# A nanobody against a putative mismatch repair protein

An aspartate on a helix of the target, a putative mismatch repair protein, takes hydrogen bonds from a cluster of residues in the starting nanobody's CDR2 loop. Beside it, CDR1 lies across a largely hydrophobic surface of helix and strand. All structures and effects on binding described here are computed, and none was measured.

Target sequence: MEGYYEIKDKHPDYLLIFRKADFCEMYANDAAIASKVLNIDIRKQTHGHGQTLLMIRFPCNELDNHLTKLIRSGIRVALCE

Starting nanobody: EVQLVESGGGLVQPGGSLRLSCAASGFPIILPYSSWVRQAPGKGLEWVATISYLGTYIDYVDSVKGRFTISRDNAKKSLYLQMNSLRAEDTAVYYCARGDYFGGGLDYRGQGTLVTVSS

Predicted starting complex, target first:
Amino acid sequence: MEGYYEIKDKHPDYLLIFRKADFCEMYANDAAIASKVLNIDIRKQTHGHGQTLLMIRFPCNELDNHLTKLIRSGIRVALCE
Amino acid sequence: EVQLVESGGGLVQPGGSLRLSCAASGFPIILPYSSWVRQAPGKGLEWVATISYLGTYIDYVDSVKGRFTISRDNAKKSLYLQMNSLRAEDTAVYYCARGDYFGGGLDYRGQGTLVTVSS
């Protein structure tokens, strides 16, 4: 999740979705929020520099459906590559 | 830091076609919905079209249905509006916007590109 905190600092009011090839990932508090809204199981994963973060992961072909749910819940969402 | 740049406007005769482009710069992020809005001389903003991130949702204002096509290229972070069968009432400054008409609001609007449809 390189760059997550840098982007989050610049856009703290957006919930961030990262596109990783055919899957999308969300981290930290964003993952916790989205896990509840989307009903996707949260997990712990180790990323670069040995950090362990909460995350969710889902196929990117589900993005439009998930984006609709998040936005209708009043959440501002941004996608990152 | 975030900038949207519209291009492709110009003077065109009725019945003609134009293709508008919108490029985002300064973004590490892409918003889930992208829209075109326009402002005719002396009028307020009118929503024209919206497209979802994957393109599974596309909608247009009734006055342009069948004549305009919105599209996006997520790899190029670009938004497009193909405008065919142009009419005098399509004369406006066209802006791309991030966000949607439904509930996300319309965030980030560029300087716009002028489309003039005149004989």

Residues are numbered sequentially along each chain, without an antibody numbering scheme. Each variant is made from and compared with the reference, the best design so far, and its edits are carried forward only where stated.

## CDR1 on the strand and CDR2 on the helix

The binder edit Ile29→Val leaves predicted affinity about the same. Isoleucine rests against the target's His11, Ala78 and Cys80, and the shorter valine gives up Cys80. Elsewhere, binder Phe27 meets target Ile7 and binder Phe102 meets target Arg72, so the missing contact may be either minor or offset.

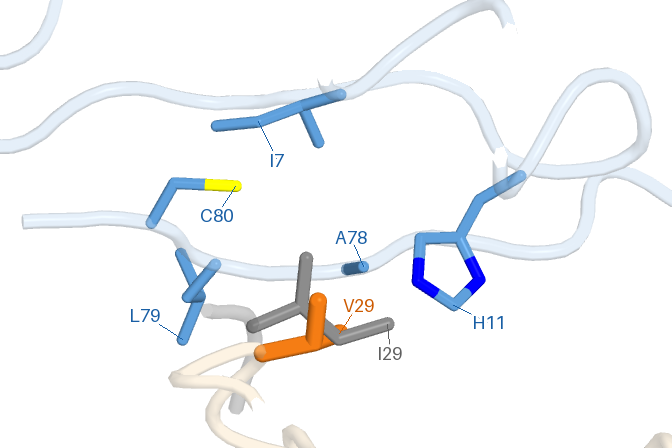
Ile29→Val beside Ile7, His11, Ala78, Leu79 and Cys80, with the old side chain gray, the new one orange and target residues blue. In every panel, a dashed line is a polar contact in that particular model; the description keeps to bonds found in a majority of the models.

Tyr53→Asp, in CDR2, lowers predicted affinity. Tyrosine hydrogen-bonds to target Arg19 and lies against Leu63 and Leu79, while its backbone bonds to the helix aspartate, Asp64. The variant cannot be placed reliably, but a short, charged side chain is plausibly a poor cover for those leucines.

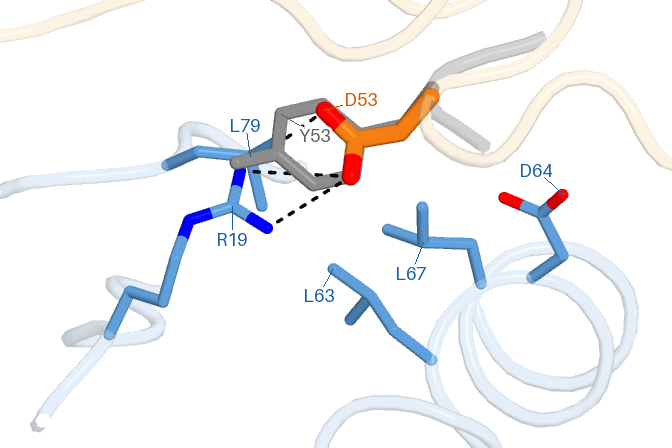
Tyr53→Asp with target Arg19, Leu63, Asp64, Leu67 and Leu79.

With Ile30→Trp in CDR1, predicted affinity is essentially unchanged. Packing against target Leu79 and Glu81 disappears, while the backbone-to-backbone hydrogen bond with Leu79 survives. This position may contribute mainly through its main chain, which both residues can offer to the strand.

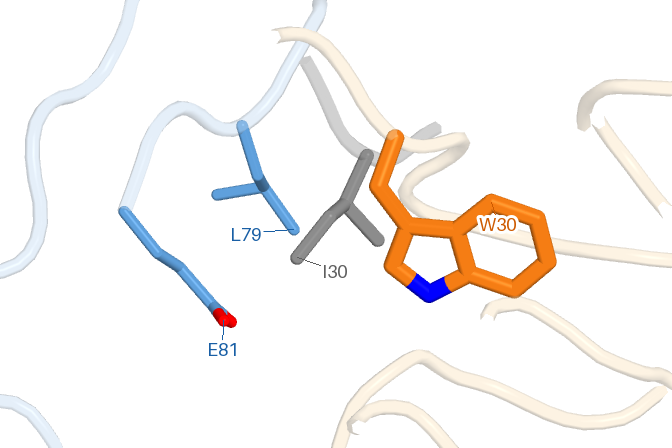
Ile30→Trp beside target Leu79 and Glu81.

Leu54→Asp brings a predicted loss. This CDR2 leucine covers target Asn61, Leu63 and Asp64, and bonds to Asp64 through its backbone. No dependable structure emerges for the variant, though lost packing and repulsion between neighboring carboxylates are reasonable explanations.

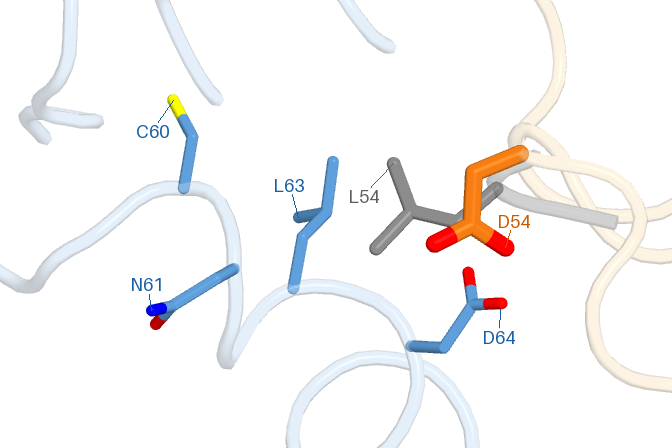
Leu54→Asp with target Cys60, Asn61, Leu63 and Asp64.

## CDR2 and CDR3 around the helix

Together, Tyr57→Asn and Tyr101→Gly raise predicted affinity, and both enter the reference. In CDR2, Tyr57 only grazes target Asp64, and asparagine grazes Asp64 and Thr68. In CDR3, Tyr101 has no lasting contact, while glycine brushes target Ile71.

Binder Asp100 also settles against target Arg76, while binder Ile29 and Pro32 lose target Cys80 and Val77, respectively. Removing bulky rings may let the loops sit differently, but neither edit can be credited alone.

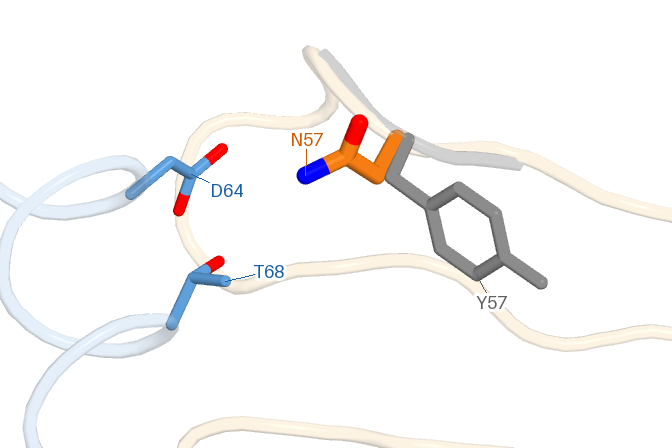
Tyr57→Asn near target Asp64 and Thr68.

Gly105→Tyr makes no appreciable difference to predicted affinity. Neither residue engages the target steadily, suggesting that this part of CDR3 has room for a ring. Binder Asp100 loses its packing on target Arg76, and binder Asp107 its hydrogen bond to target Tyr14, at no evident net cost.

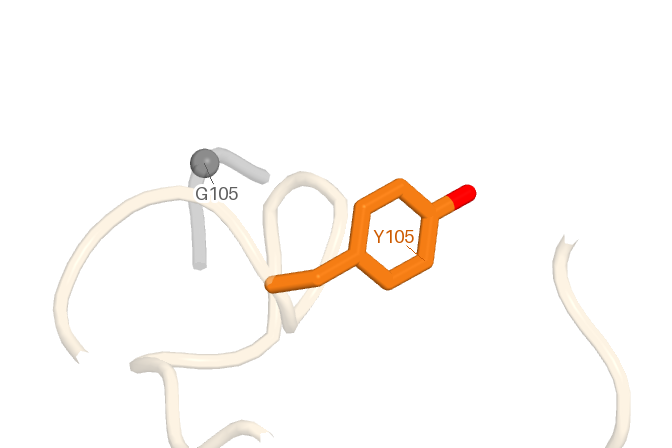
Gly105→Tyr, with the old binder laid onto the new pose and no target residue close enough to draw.

Leu54→His gives a large predicted loss. Leucine's fit over target Asn61, Leu63 and Asp64 gives way to an uncertain pose. Since histidine and aspartate both fare poorly, negative charge cannot be the whole explanation, and leucine's nonpolar shape probably matters.

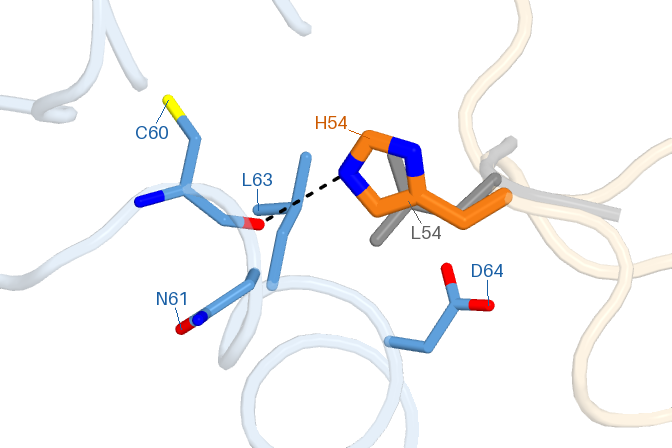
Leu54→His with target Cys60, Asn61, Leu63 and Asp64.

After Gly99→Asp, predicted affinity is much higher, and the variant becomes the reference. Neither residue at this CDR3 position holds a target contact. Elsewhere, binder Pro32 gains packing on target Ile71 and Val77, and binder Phe102 on Ile71. Binder Asp100 stops packing on target Arg76, and binder Asp107 loses both its salt bridge to Arg76 and its hydrogen bond to target Tyr14.

The effect appears indirect. Aspartate allows fewer backbone conformations than glycine and may favor a loop shape that improves hydrophobic packing.

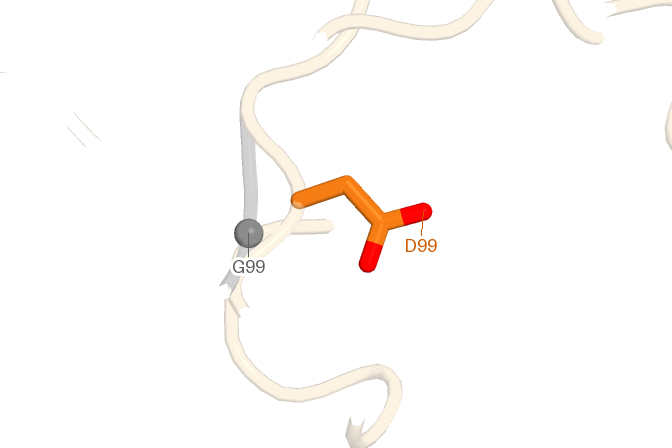
Gly99→Asp, with no target residue close enough to draw.

## The surface around target Ile71 and Arg76

Phe102→Tyr sharply lowers predicted affinity. The CDR3 phenylalanine spreads over target Ile71, Gly74, Ile75 and Arg76, where the helix runs into a loop. Tyrosine adds a hydrogen bond to the Ile71 backbone but packs only against that residue. A hydroxyl must shed water to enter an interface, and the new bond may not repay that cost.

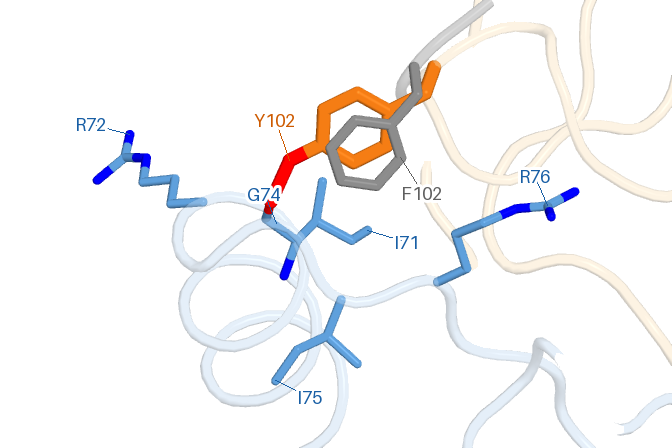
Phe102→Tyr with target Ile71, Arg72, Gly74, Ile75 and Arg76.

For Tyr33→Leu in CDR1, predicted affinity is lower. Tyrosine leans on target Ile71, whereas leucine finds no stable partner. Hydrophobicity alone seems insufficient without the ring's reach and flat face.

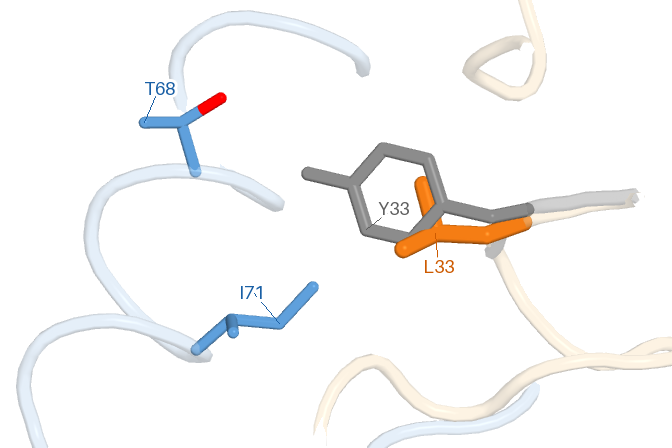
Tyr33→Leu beside target Thr68 and Ile71.

Gly104→Ile yields a predicted gain and joins the reference. Glycine only skims target Arg76, and isoleucine makes no persistent contact, so the contacts do not explain the result. Reduced flexibility in CDR3 is one possibility.

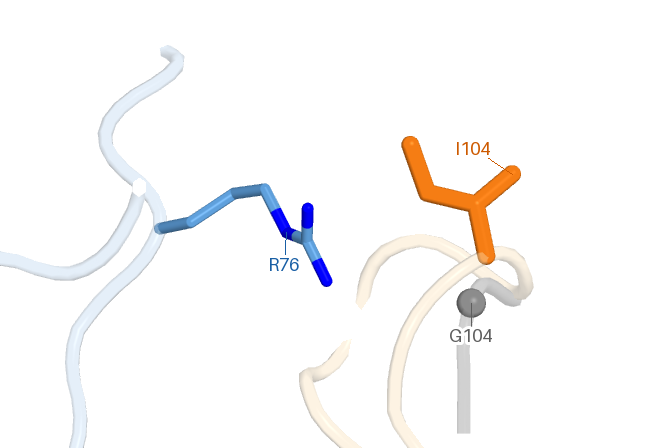
Gly104→Ile near target Arg76.

## Contacts along the length of the helix

Tyr53→Leu results in a predicted loss. The backbone bond to target Asp64 remains, but leucine rests on Leu67 in place of Leu63 and Leu79, and its side chain cannot bond to Arg19. Taken with the aspartate variant, this suggests that the site suits a large ring with a polar tip.

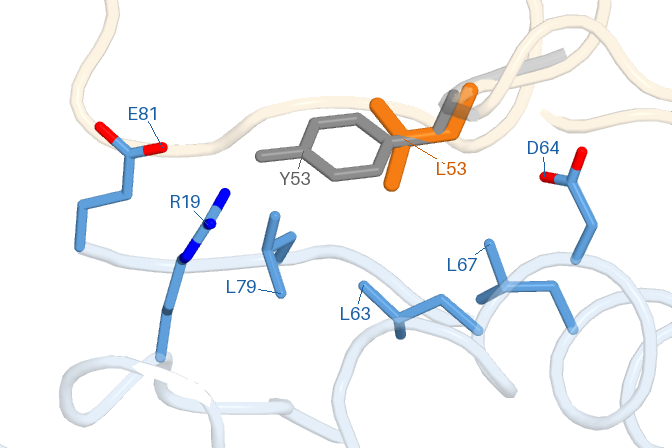
Tyr53→Leu with target Arg19, Leu63, Asp64, Leu67, Leu79 and Glu81.

Combining Ser52→Thr with Phe102→Tyr makes predicted affinity much lower. Threonine keeps serine's hydrogen bond to target Asp64. Tyrosine this time retains all of phenylalanine's packing partners and adds bonds to the backbones of target Ile71 and Ile75.

Its earlier showing makes tyrosine the likely cause, although threonine is not tested alone. If so, the cost of burying a hydroxyl fits both variants better than lost packing does.

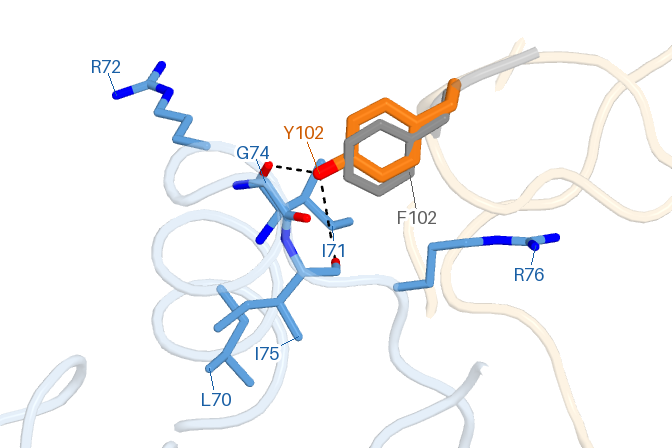
Phe102→Tyr with target Leu70, Ile71, Arg72, Gly74, Ile75 and Arg76.

Phe102→Leu with Ile104→Gly produces a large predicted loss. Leucine keeps target Ile71, Gly74 and Arg76 but misses Ile75, while glycine makes a backbone bond to Arg76 that isoleucine lacks. CDR1 also loses packing, Ile30 with target Leu79 and Pro32 with target Ile71 and Val77. Because the glycine reverses an earlier favorable edit, leucine's share is uncertain.

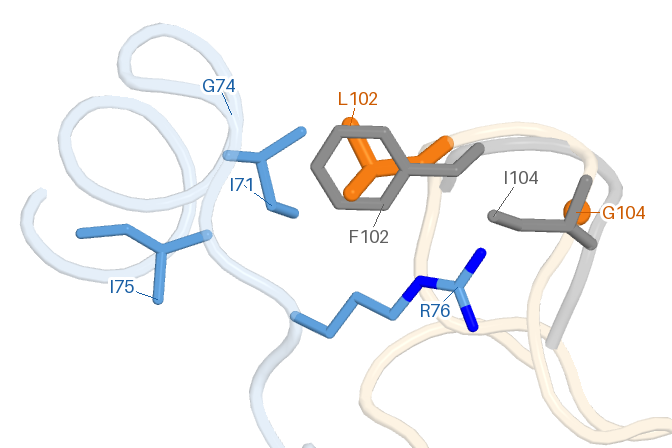
Phe102→Leu and Ile104→Gly with target Ile71, Gly74, Ile75 and Arg76.

With Ser52→Phe, predicted affinity falls steeply. Serine's hydrogen bond to target Asp64 is exchanged for packing on Asp64, Leu67 and Ile71, and binder Tyr53 loses its backbone bond to Asp64. The ring probably crowds the carboxylate while depriving it of the donors that compensate for its burial.

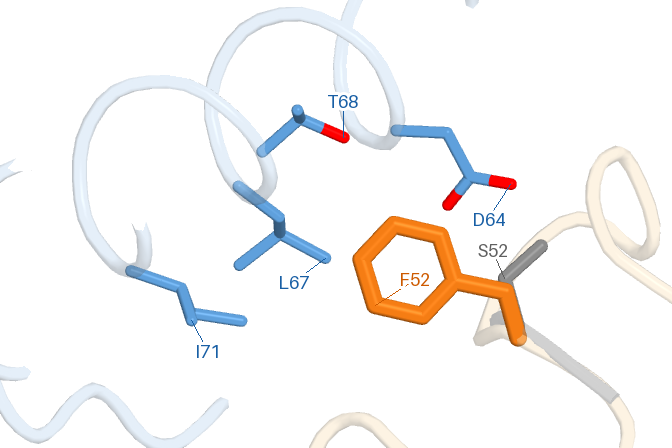
Ser52→Phe with target Asp64, Leu67, Thr68 and Ile71.

Pairing Pro32→Ile with Leu54→His leads to much lower predicted affinity. In the reference, proline sits against target Leu67, Ile71 and Val77, and leucine against Asn61, Leu63 and Asp64. The variant's placement is too uncertain to assign contacts. Histidine alone already gives a large predicted loss, so little can be inferred about proline.

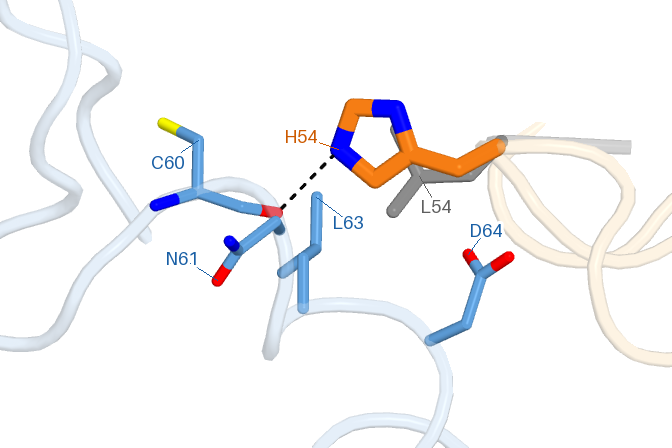
Leu54→His beside target Cys60, Asn61, Leu63 and Asp64.

## The margins of CDR3

Leu106→Asn leaves predicted affinity roughly level. Neither side chain maintains contact with the target, which may be why an exchange of nonpolar for polar is tolerated.

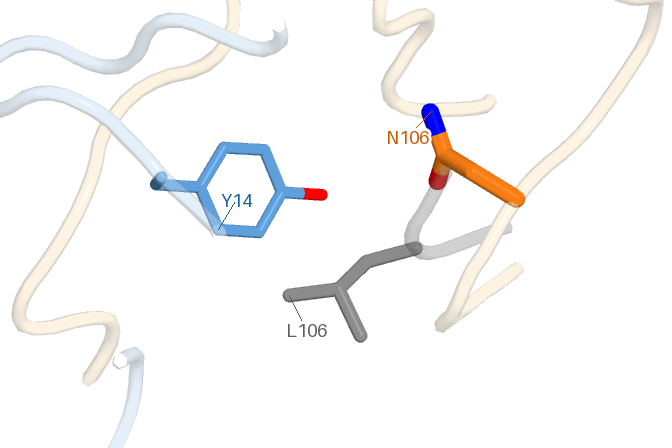
Leu106→Asn near target Tyr14.

Gly101→Asp causes a large predicted loss. Glycine lightly touches target Ile71, while aspartate has no settled contact. Binder Tyr33 gains a hydrogen bond to target Thr68, but binder Phe102 loses target Ile71 and Gly74, and binder Ile30 stops packing on target Leu79. A charged side chain here may distort the turn that presents the neighboring ring.

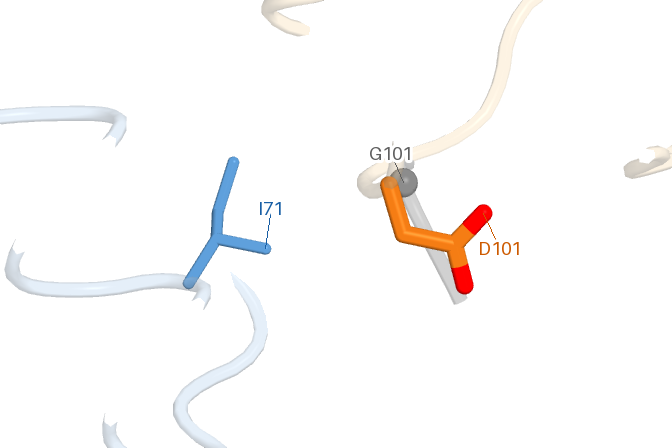
Gly101→Asp near target Ile71.

## The whole interface

The best design overall carries Tyr57→Asn, Gly99→Asp, Tyr101→Gly and Gly104→Ile. Its predicted affinity is much higher than that of the starting nanobody, and its interface is modelled with confidence.

Final nanobody: EVQLVESGGGLVQPGGSLRLSCAASGFPIILPYSSWVRQAPGKGLEWVATISYLGTNIDYVDSVKGRFTISRDNAKKSLYLQMNSLRAEDTAVYYCARDDGFGIGLDYRGQGTLVTVSS

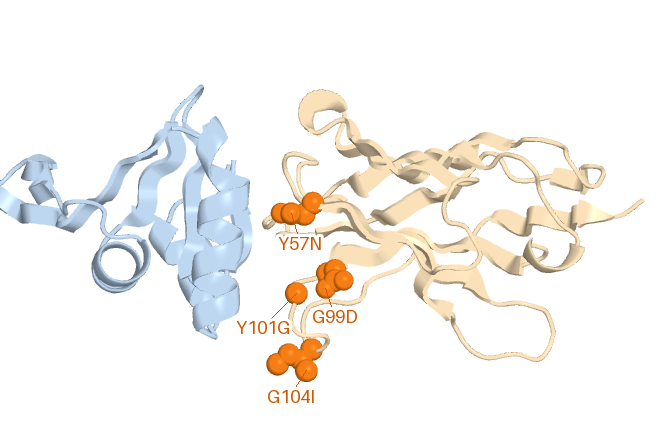
The final complex, with the target pale blue, the binder pale orange and side chains that differ from the start as orange spheres.

The predictions favor a CDR2 that surrounds target Asp64 with hydrogen bonds, from the small hydroxyl side chains of Ser52 and Thr56 and from the loop's backbone. Binder position 53 is best served by tyrosine, which covers target leucines and reaches Arg19, and position 54 by nonpolar leucine. Bulk at 52, aspartate or leucine at 53, and aspartate or histidine at 54 are disfavored.

In CDR1, the favored arrangement pairs the backbone of residue 30 with target Leu79 and sets Pro32 and the Tyr33 ring against target Ile71. There is some side-chain latitude at 29 and 30, whereas leucine at 33 falls short.

In CDR3, the predictions favor Phe102, a ring without a hydroxyl, over the end of the target helix, with binder Asp100 forming a salt bridge to target Arg76. They also favor aspartate at 99, isoleucine at 104 and glycine rather than aspartate at 101, residues that hardly meet the target and probably act by shaping the loop.